The surface this binder covers is a spread of strands, loops and a little helix on an RNA 2',3'-cyclic phosphodiesterase from Gammaproteobacteria. It is rich in arginine and lysine, with hydrophobic side chains scattered among them. The binder is an acidic, 79-residue minibinder built from three helices.

Target sequence: MPAEGKRRLFFALWPDDAVRQQLAAVSRQLCRQPVPAHNLHLTLRFLGMQDESARRCFCHAAAQVSACPFTLSLDRYGGWARKRIQWLGPSAPPAALGELVDRLNGALEACGTEAETRPFVPHVTLSRKAKNPVEDPLPEPLVWPVDSFVLAESVPSPDGVRYVVLERWAL

Starting binder: DEDEFDEDELIDGFYDMMDNLLQLFYDFLEDGDEELAELLYEFDNAVYNFFNYDDDGDDEEFERLVRLFRRIRRLLARQ

This is the structural model for those sequences.
């Protein structure tokens, strides 16, 4: 059975209900066609379709990552007009976020992942249907205290793709 | 005719394929079209890389994605 053997996986920062409500409010005010609130997240590493052996390896590797909690200040809109992406991100990402990503990617190499060579651009996608995205500072930064990261899966649902948390690790 | 999509139509097509990607994997991984399955894996990684980085002027990645997209569509039309 293909679903039993393969899952579409990624590592992410996952907002709690309070942060999610704030993200959803920003996206609804800015975007005509926002990403569903339950899917809002900040991806740390995309893994794609992976078998169960790989998933277990990724979870073991993630458990070895040591990093400090941090506060993420989402203080600017960004966009990629060609790609119709509107996003929200930090103008000054905390060093601890970069350290988390570096350590996670380093740990994942033991599982056969390819080295990540492109610069990490931390962002929360607000819409994938924004032909003219705005690139302005937010009037009030959205404050996101981060004390964990997750492994998540893309799952089909009647309303489209839904992201579900599989595992969580404290920082 | 499919080879004459403009860029906006190609971007629409990429998003449409992304929306159906999990169903395509379920339909074709189990039932044994190995060529299509491999192209879907490549497309999944290529489309992620295209849509998650600021990539002004990376025409090579876009062209690769266009080739994958067209190949997958042709194989789906034969199914």
């Amino acid at each position: 059975m293909p679903a039993e053997g393969k899952r579409r996986l990624f590592f992410a920062l996952w907002p709690d209900d309070a942060v999610r409500q704030q993200l959803a409010a920003v996206s609804r005010q800015l975007c005509r066609q926002p990403v569903p609130a339950h899917n809002l997240h900040l991806t740390l590493r995309f893994l794609g379709m992976q078998d169960e052996s790989a998933r277990r390896c990724f979870c073991h590797a993630a458990a070895q990552v040591s990093a400090c909690p941090f506060t993420l200040s989402l203080d600017r809109y960004g966009g990629w007009a060609r790609k119709r992406i509107q996003w929200l991100g930090p103008s000054a990402p905390p060093a601890a976020l970069g350290e988390l990503v570096d350590r996670l990617n380093g740990a994942l190499e033991a599982c056969g992942t390819e080295a990540e060579t492109r610069p990490f651009v931390p962002h929360v996608t607000l819409s994938r249907k924004a032909k003219n995205p705005v690139e302005d500072p937010l009037p009030e930064p959205l404050v996101w205290p981060v004390d964990s990261f997750v492994l998540a899966e893309s799952v089909p649902s009647p309303d489209g793709v839904r992201y579900v948390v599989l595992e969580r690790w404290a920082l | 005719d499919e080879d004459e999509f403009d860029e906006d139509e190609l971007i629409d097509g990429f998003y449409d394929m992304m929306d159906n990607l999990l169903q395509l994997f379920y339909d074709f991984l189990e039932d044994g079209d190995e060529e299509l399955a491999e192209l879907l894996y490549e497309f999944d990684n290529a489309v992620y890389n295209f849509f998650n980085y600021d990539d002004d002027g990376d025409d090579e990645e876009f062209e690769r994605l266009v080739r994958l997209f067209r190949r997958i569509r042709r194989l789906l039309a034969r199914q």

All the structures and binding effects here come from calculation, with no measurement behind them. Each variant is compared with the parent sequence, meaning the best design up to that point, and mutations always refer to the binder.

I11V, in helix 1, comes out behind in the prediction. Isoleucine here packs against target R84, and valine keeps that contact. Arginine has a greasy stretch below its charged tip, and valine, being a carbon shorter, may cover it less well, although the contacts themselves show no difference.

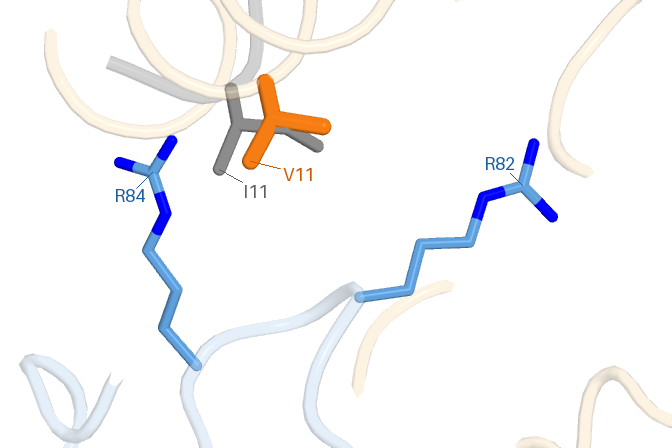
I11V near target R82 and R84, with the old side chain in gray, the new one in orange and target residues in blue. Here and below, any dashes link polar atoms that lie close in one sampled model; the text follows the consensus of the predictions, so the two can differ.

L22G, further along the same helix, scores below the parent sequence. The leucine rests against target R8, S154, V155 and P156, whereas glycine only grazes P156, and binder Y26 loses its own contact with that proline. Removing the side chain altogether probably leaves this patch uncovered, and glycine also tends to destabilize a helix.

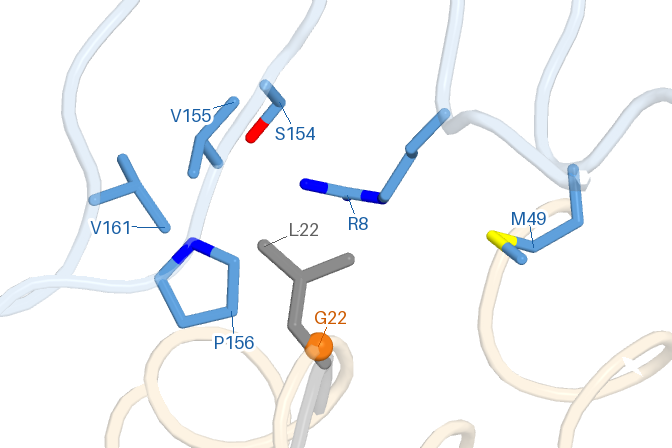
L22G with target R8, M49, S154, V155, P156 and V161.

With Y26N, the design comes out ahead in the prediction, so this becomes the parent sequence. The tyrosine, in helix 1, packs on target A3 and P156, while the asparagine has no lasting contact with the target in this model. No new interaction explains the gain. Perhaps the large ring is an awkward fit at this edge of the site.

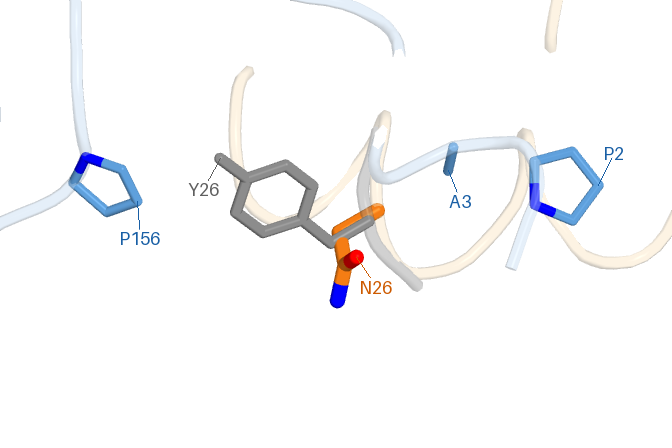
Y26N with target P2, A3 and P156.

F62S, in helix 3, scores far below the parent sequence. Phenylalanine lies against target R82, the sort of pairing in which an aromatic face can stabilize a positive charge, and serine makes no stable contact. Binder E7 also stops packing on R82, and the hydrogen bonds from binder Y15 to the target K83 backbone and from binder Y41 to target K6 disappear. New contacts form elsewhere, including binder L29 on target K6, so the ring seems to help set the position of the whole binder.

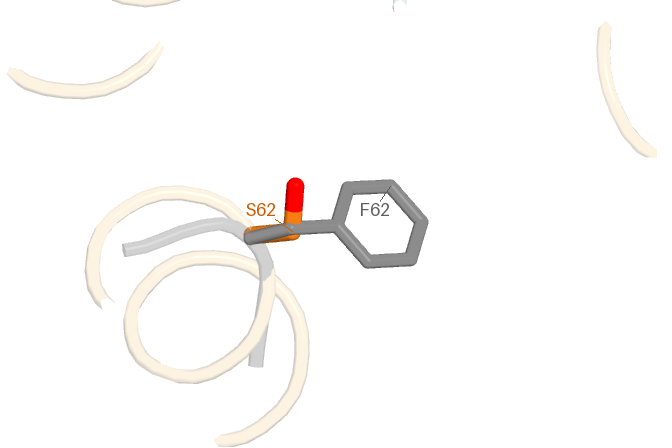
F62S, with the old binder laid onto the new pose and no target residue near enough to be drawn.

The prediction puts E7Q behind. This helix 1 glutamate packs against target R82 and forms a salt bridge with it. Glutamine has nearly the same shape but no charge, and it hydrogen bonds to the R82 backbone instead. Binder D59 picks up a salt bridge to R82 and binder D8 one to target K131, while binder L22 loses target R8, S154 and V155. Negative charge at position 7 appears useful, though the loosening around L22 may contribute too.

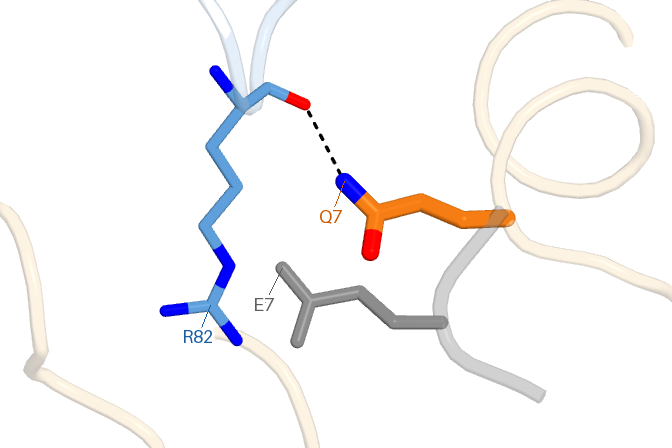
E7Q beside target R82.

D44W+F51V, both in helix 2, comes out far behind in the prediction. In the parent sequence, D44 forms a salt bridge with target R8 and packs on R8 and F46, while F51 packs on target K83. The variant cannot be placed on the target with any confidence, so there are no new contacts to interpret. Replacing a small acid with a bulky ring could disrupt the fit, as could shrinking the phenylalanine, and the two effects cannot be separated.

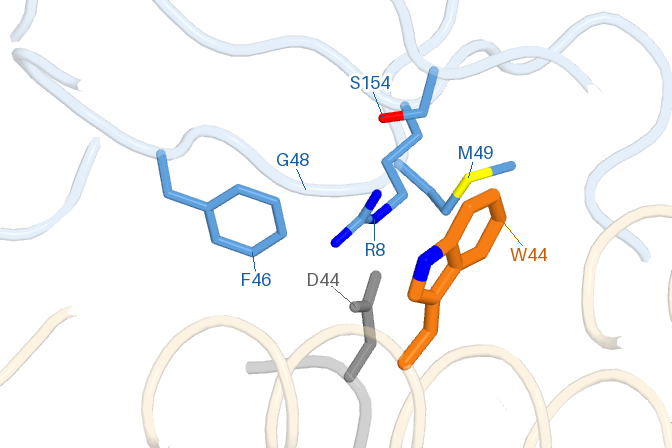
The D44W half of the pair, with target R8, F46, G48, M49 and S154.

N26H scores about level with the parent sequence, and the asparagine stays. Neither residue holds a steady contact with the target here. The position apparently tolerates either of these polar side chains, both smaller than the original tyrosine.

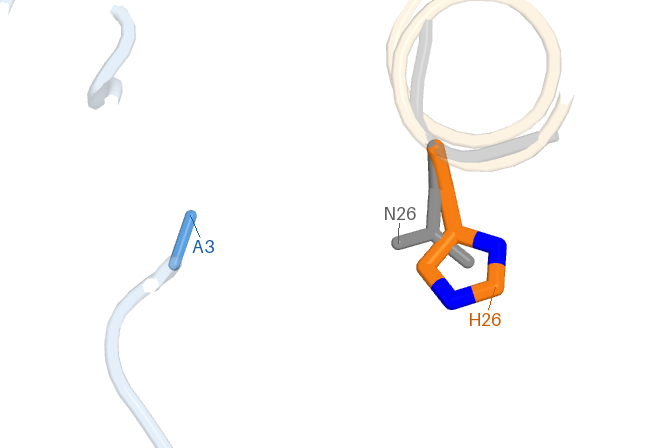
N26H near target A3.

For F50M, in helix 2, the design scores well below the parent sequence, a large drop. Phenylalanine packs against target R82 and K83, and its backbone hydrogen bonds to K83. Methionine keeps the hydrogen bond but loses the packing. Binder E7 and L22 also shed contacts, despite new salt bridges from binder D8 and D19 to target K131 and R128. Hydrophobicity alone seems insufficient here, and a flat, rigid ring probably suits these long basic side chains better than a flexible chain does.

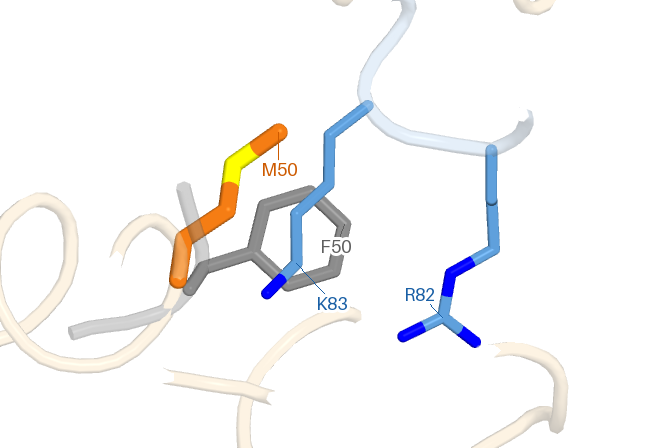
F50M with target R82 and K83.

L29V, in helix 1, lands behind in the prediction. Neither side chain touches the target consistently, so any effect is likely indirect. Binder L21 and F25 gain contacts with target M49 and K6, while binder E7 and L22 lose some packing. Valine is less comfortable in a helix than leucine and may shift this one, but the contacts do not settle the cause.

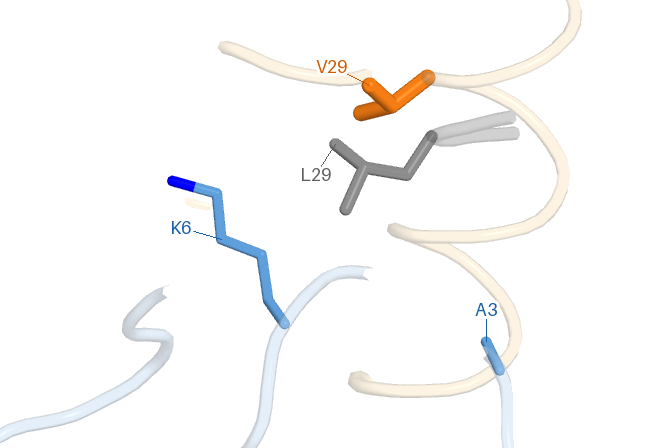
L29V near target A3 and K6.

Y53W, in the loop after helix 2, also scores below the parent sequence. Both residues pack on target R118 and keep a backbone hydrogen bond to target K83. Tyrosine additionally hydrogen bonds to target E116, which tryptophan exchanges for a bond to the backbone of target P119. Binder D59 gains a salt bridge with target R82, and binder L22 loses target V161. The exchange may be a poor one, or the larger ring may fit less easily.

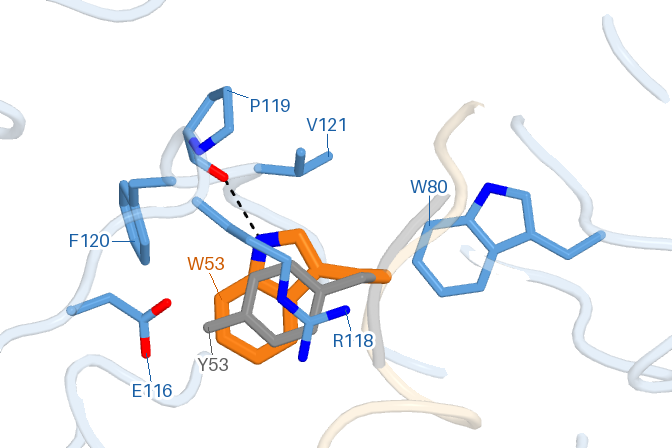
Y53W with target W80, E116, R118, P119, F120 and V121.

N45F, in helix 2, scores above the parent sequence and is carried forward. Asparagine only brushes target F46, whereas phenylalanine packs across F46, L47 and G48. This is a natural place for a ring, with hydrophobic neighbors and a glycine that leaves the backbone accessible. The added packing plausibly outweighs the loss of the hydrogen bond between binder Y41 and target K6.

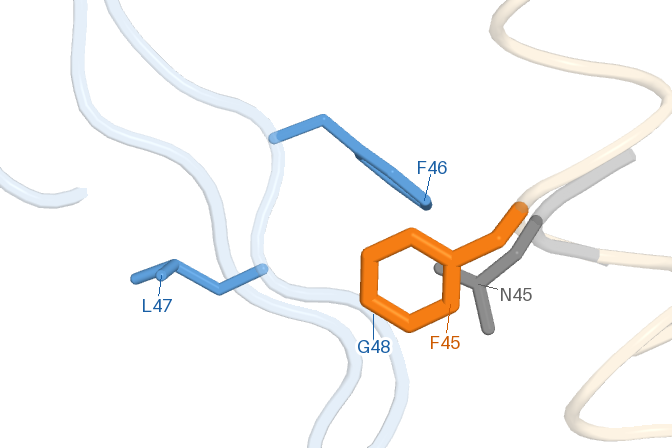
N45F with target F46, L47 and G48.

Y15H+L22A, both in helix 1, comes out ahead in the prediction, and the parent sequence now takes on both mutations. Tyrosine 15 packs on target R128 and hydrogen bonds to the backbone of target K83. Histidine keeps the packing and bonds to the backbone of R128 itself. At position 22, leucine's contacts with target R8, S154, V155, P156 and V161 give way to alanine against M49 and P156. Binder D19 now reaches target G160 and V161, and binder L21 reaches M49, while binder D8 loses its backbone hydrogen bond to target R84.

The smaller side chains may let the helix settle differently, and alanine, unlike the glycine tried earlier, keeps a methyl group for packing and favors a helix. Neither mutation is tested alone, so the credit belongs to the pair.

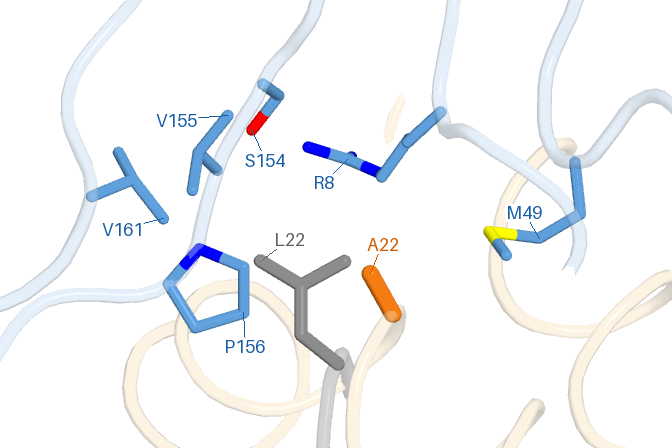
The L22A half of the pair, with target R8, M49, S154, V155, P156 and V161.

N26L+F51W falls far behind in the prediction. In the current parent sequence, N26 has come to pack on target G5 and K6 and to hydrogen bond to the K6 backbone. Leucine cannot make that side-chain bond and rests on target P156 instead. At position 51, the move to tryptophan keeps target I85 but trades K83 for R128. Binder D19 loses target V161, and binder L21 and A22 both lose target M49, suggesting that helix 1 is displaced. Either mutation, or both, could be responsible.

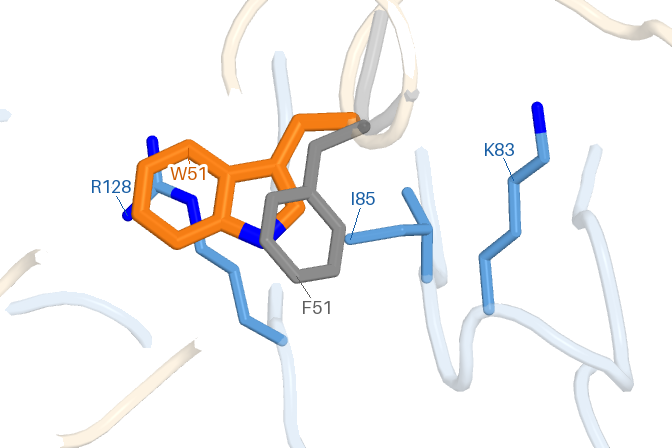
The F51W half of the pair, with target K83, I85 and R128.

V47A+Y48F, in helix 2, makes little difference to the prediction and is not kept. Position 47 has no regular target contact as valine or alanine. Tyrosine 48 packs on target F46, and phenylalanine retains that while adding T43. Binder D19 gains a salt bridge to target R128 and binder Q23 meets target P156, but binder I11 leaves target R84. The hydroxyl at 48 looks dispensable, unless the two mutations offset each other.

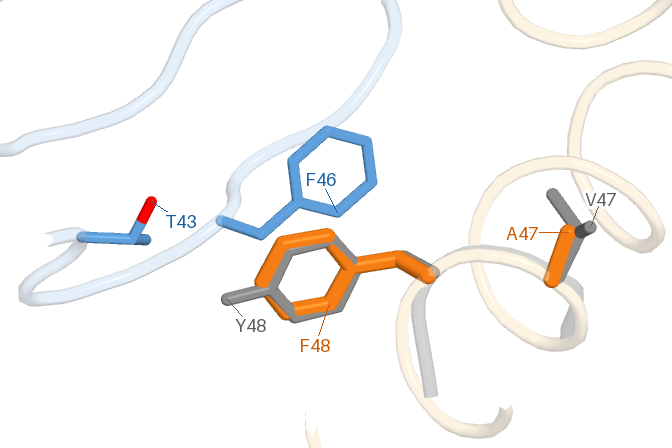
Y48F and V47A with target T43 and F46.

F25Y, in helix 1, scores about the same as the parent sequence, which stays as it is. Both rings pack on target K6 and M49. Tyrosine adds a hydrogen bond to K6, and binder L21 gains a contact with target R8. A hydroxyl has to give up water to form such a bond, which may be why it brings no clear advantage.

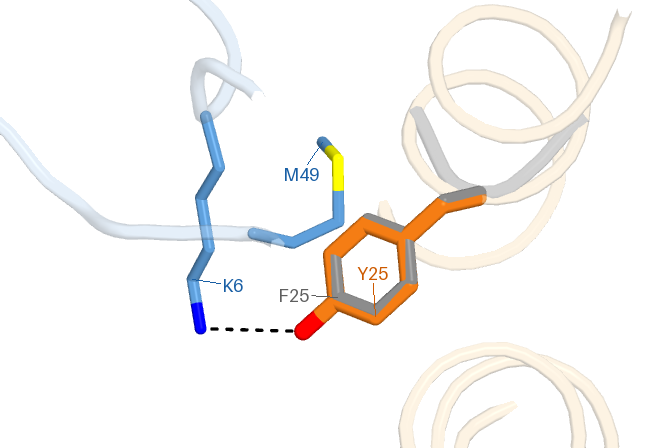
F25Y with target K6 and M49.

The best design overall therefore carries Y15H+L22A+Y26N+N45F. It comes out far ahead of the starting binder in the prediction, with a confidently modelled interface.

Final binder: DEDEFDEDELIDGFHDMMDNLAQLFNDFLEDGDEELAELLYEFDFAVYNFFNYDDDGDDEEFERLVRLFRRIRRLLARQ

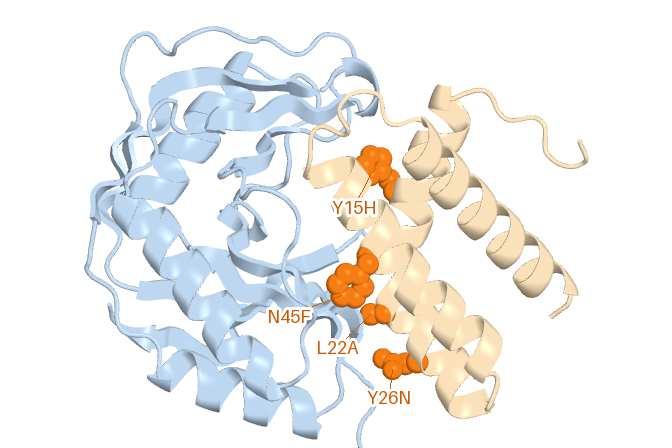
The final complex, with the target in pale blue, the binder in pale orange and the side chains that differ from the start as orange spheres.

What the predictions favor on this target is aromatic packing against its basic side chains, backed by well-placed acids. The clearest cases are binder F50 and F62 at target R82 and K83, where methionine and serine, respectively, cost a great deal. Glutamate is preferred to glutamine at binder position 7, isoleucine to valine at 11, and tyrosine to tryptophan at 53. Binder D44, paired with target R8, and F51, on target K83 and I85, are sensible to retain, though they were changed only alongside other positions.

The hydrophobic stretch from target F46 to M49 favors phenylalanine at binder position 45 and appears to accept phenylalanine or tyrosine at 25 and 48. Along helix 1, the predictions favor a modest polar residue at 26, leucine at 29, and histidine at 15 together with alanine at 22. They argue against glycine at 22, against giving up the rings at 50 and 62, and against assuming that a bigger side chain or an extra hydrogen bond will improve the fit.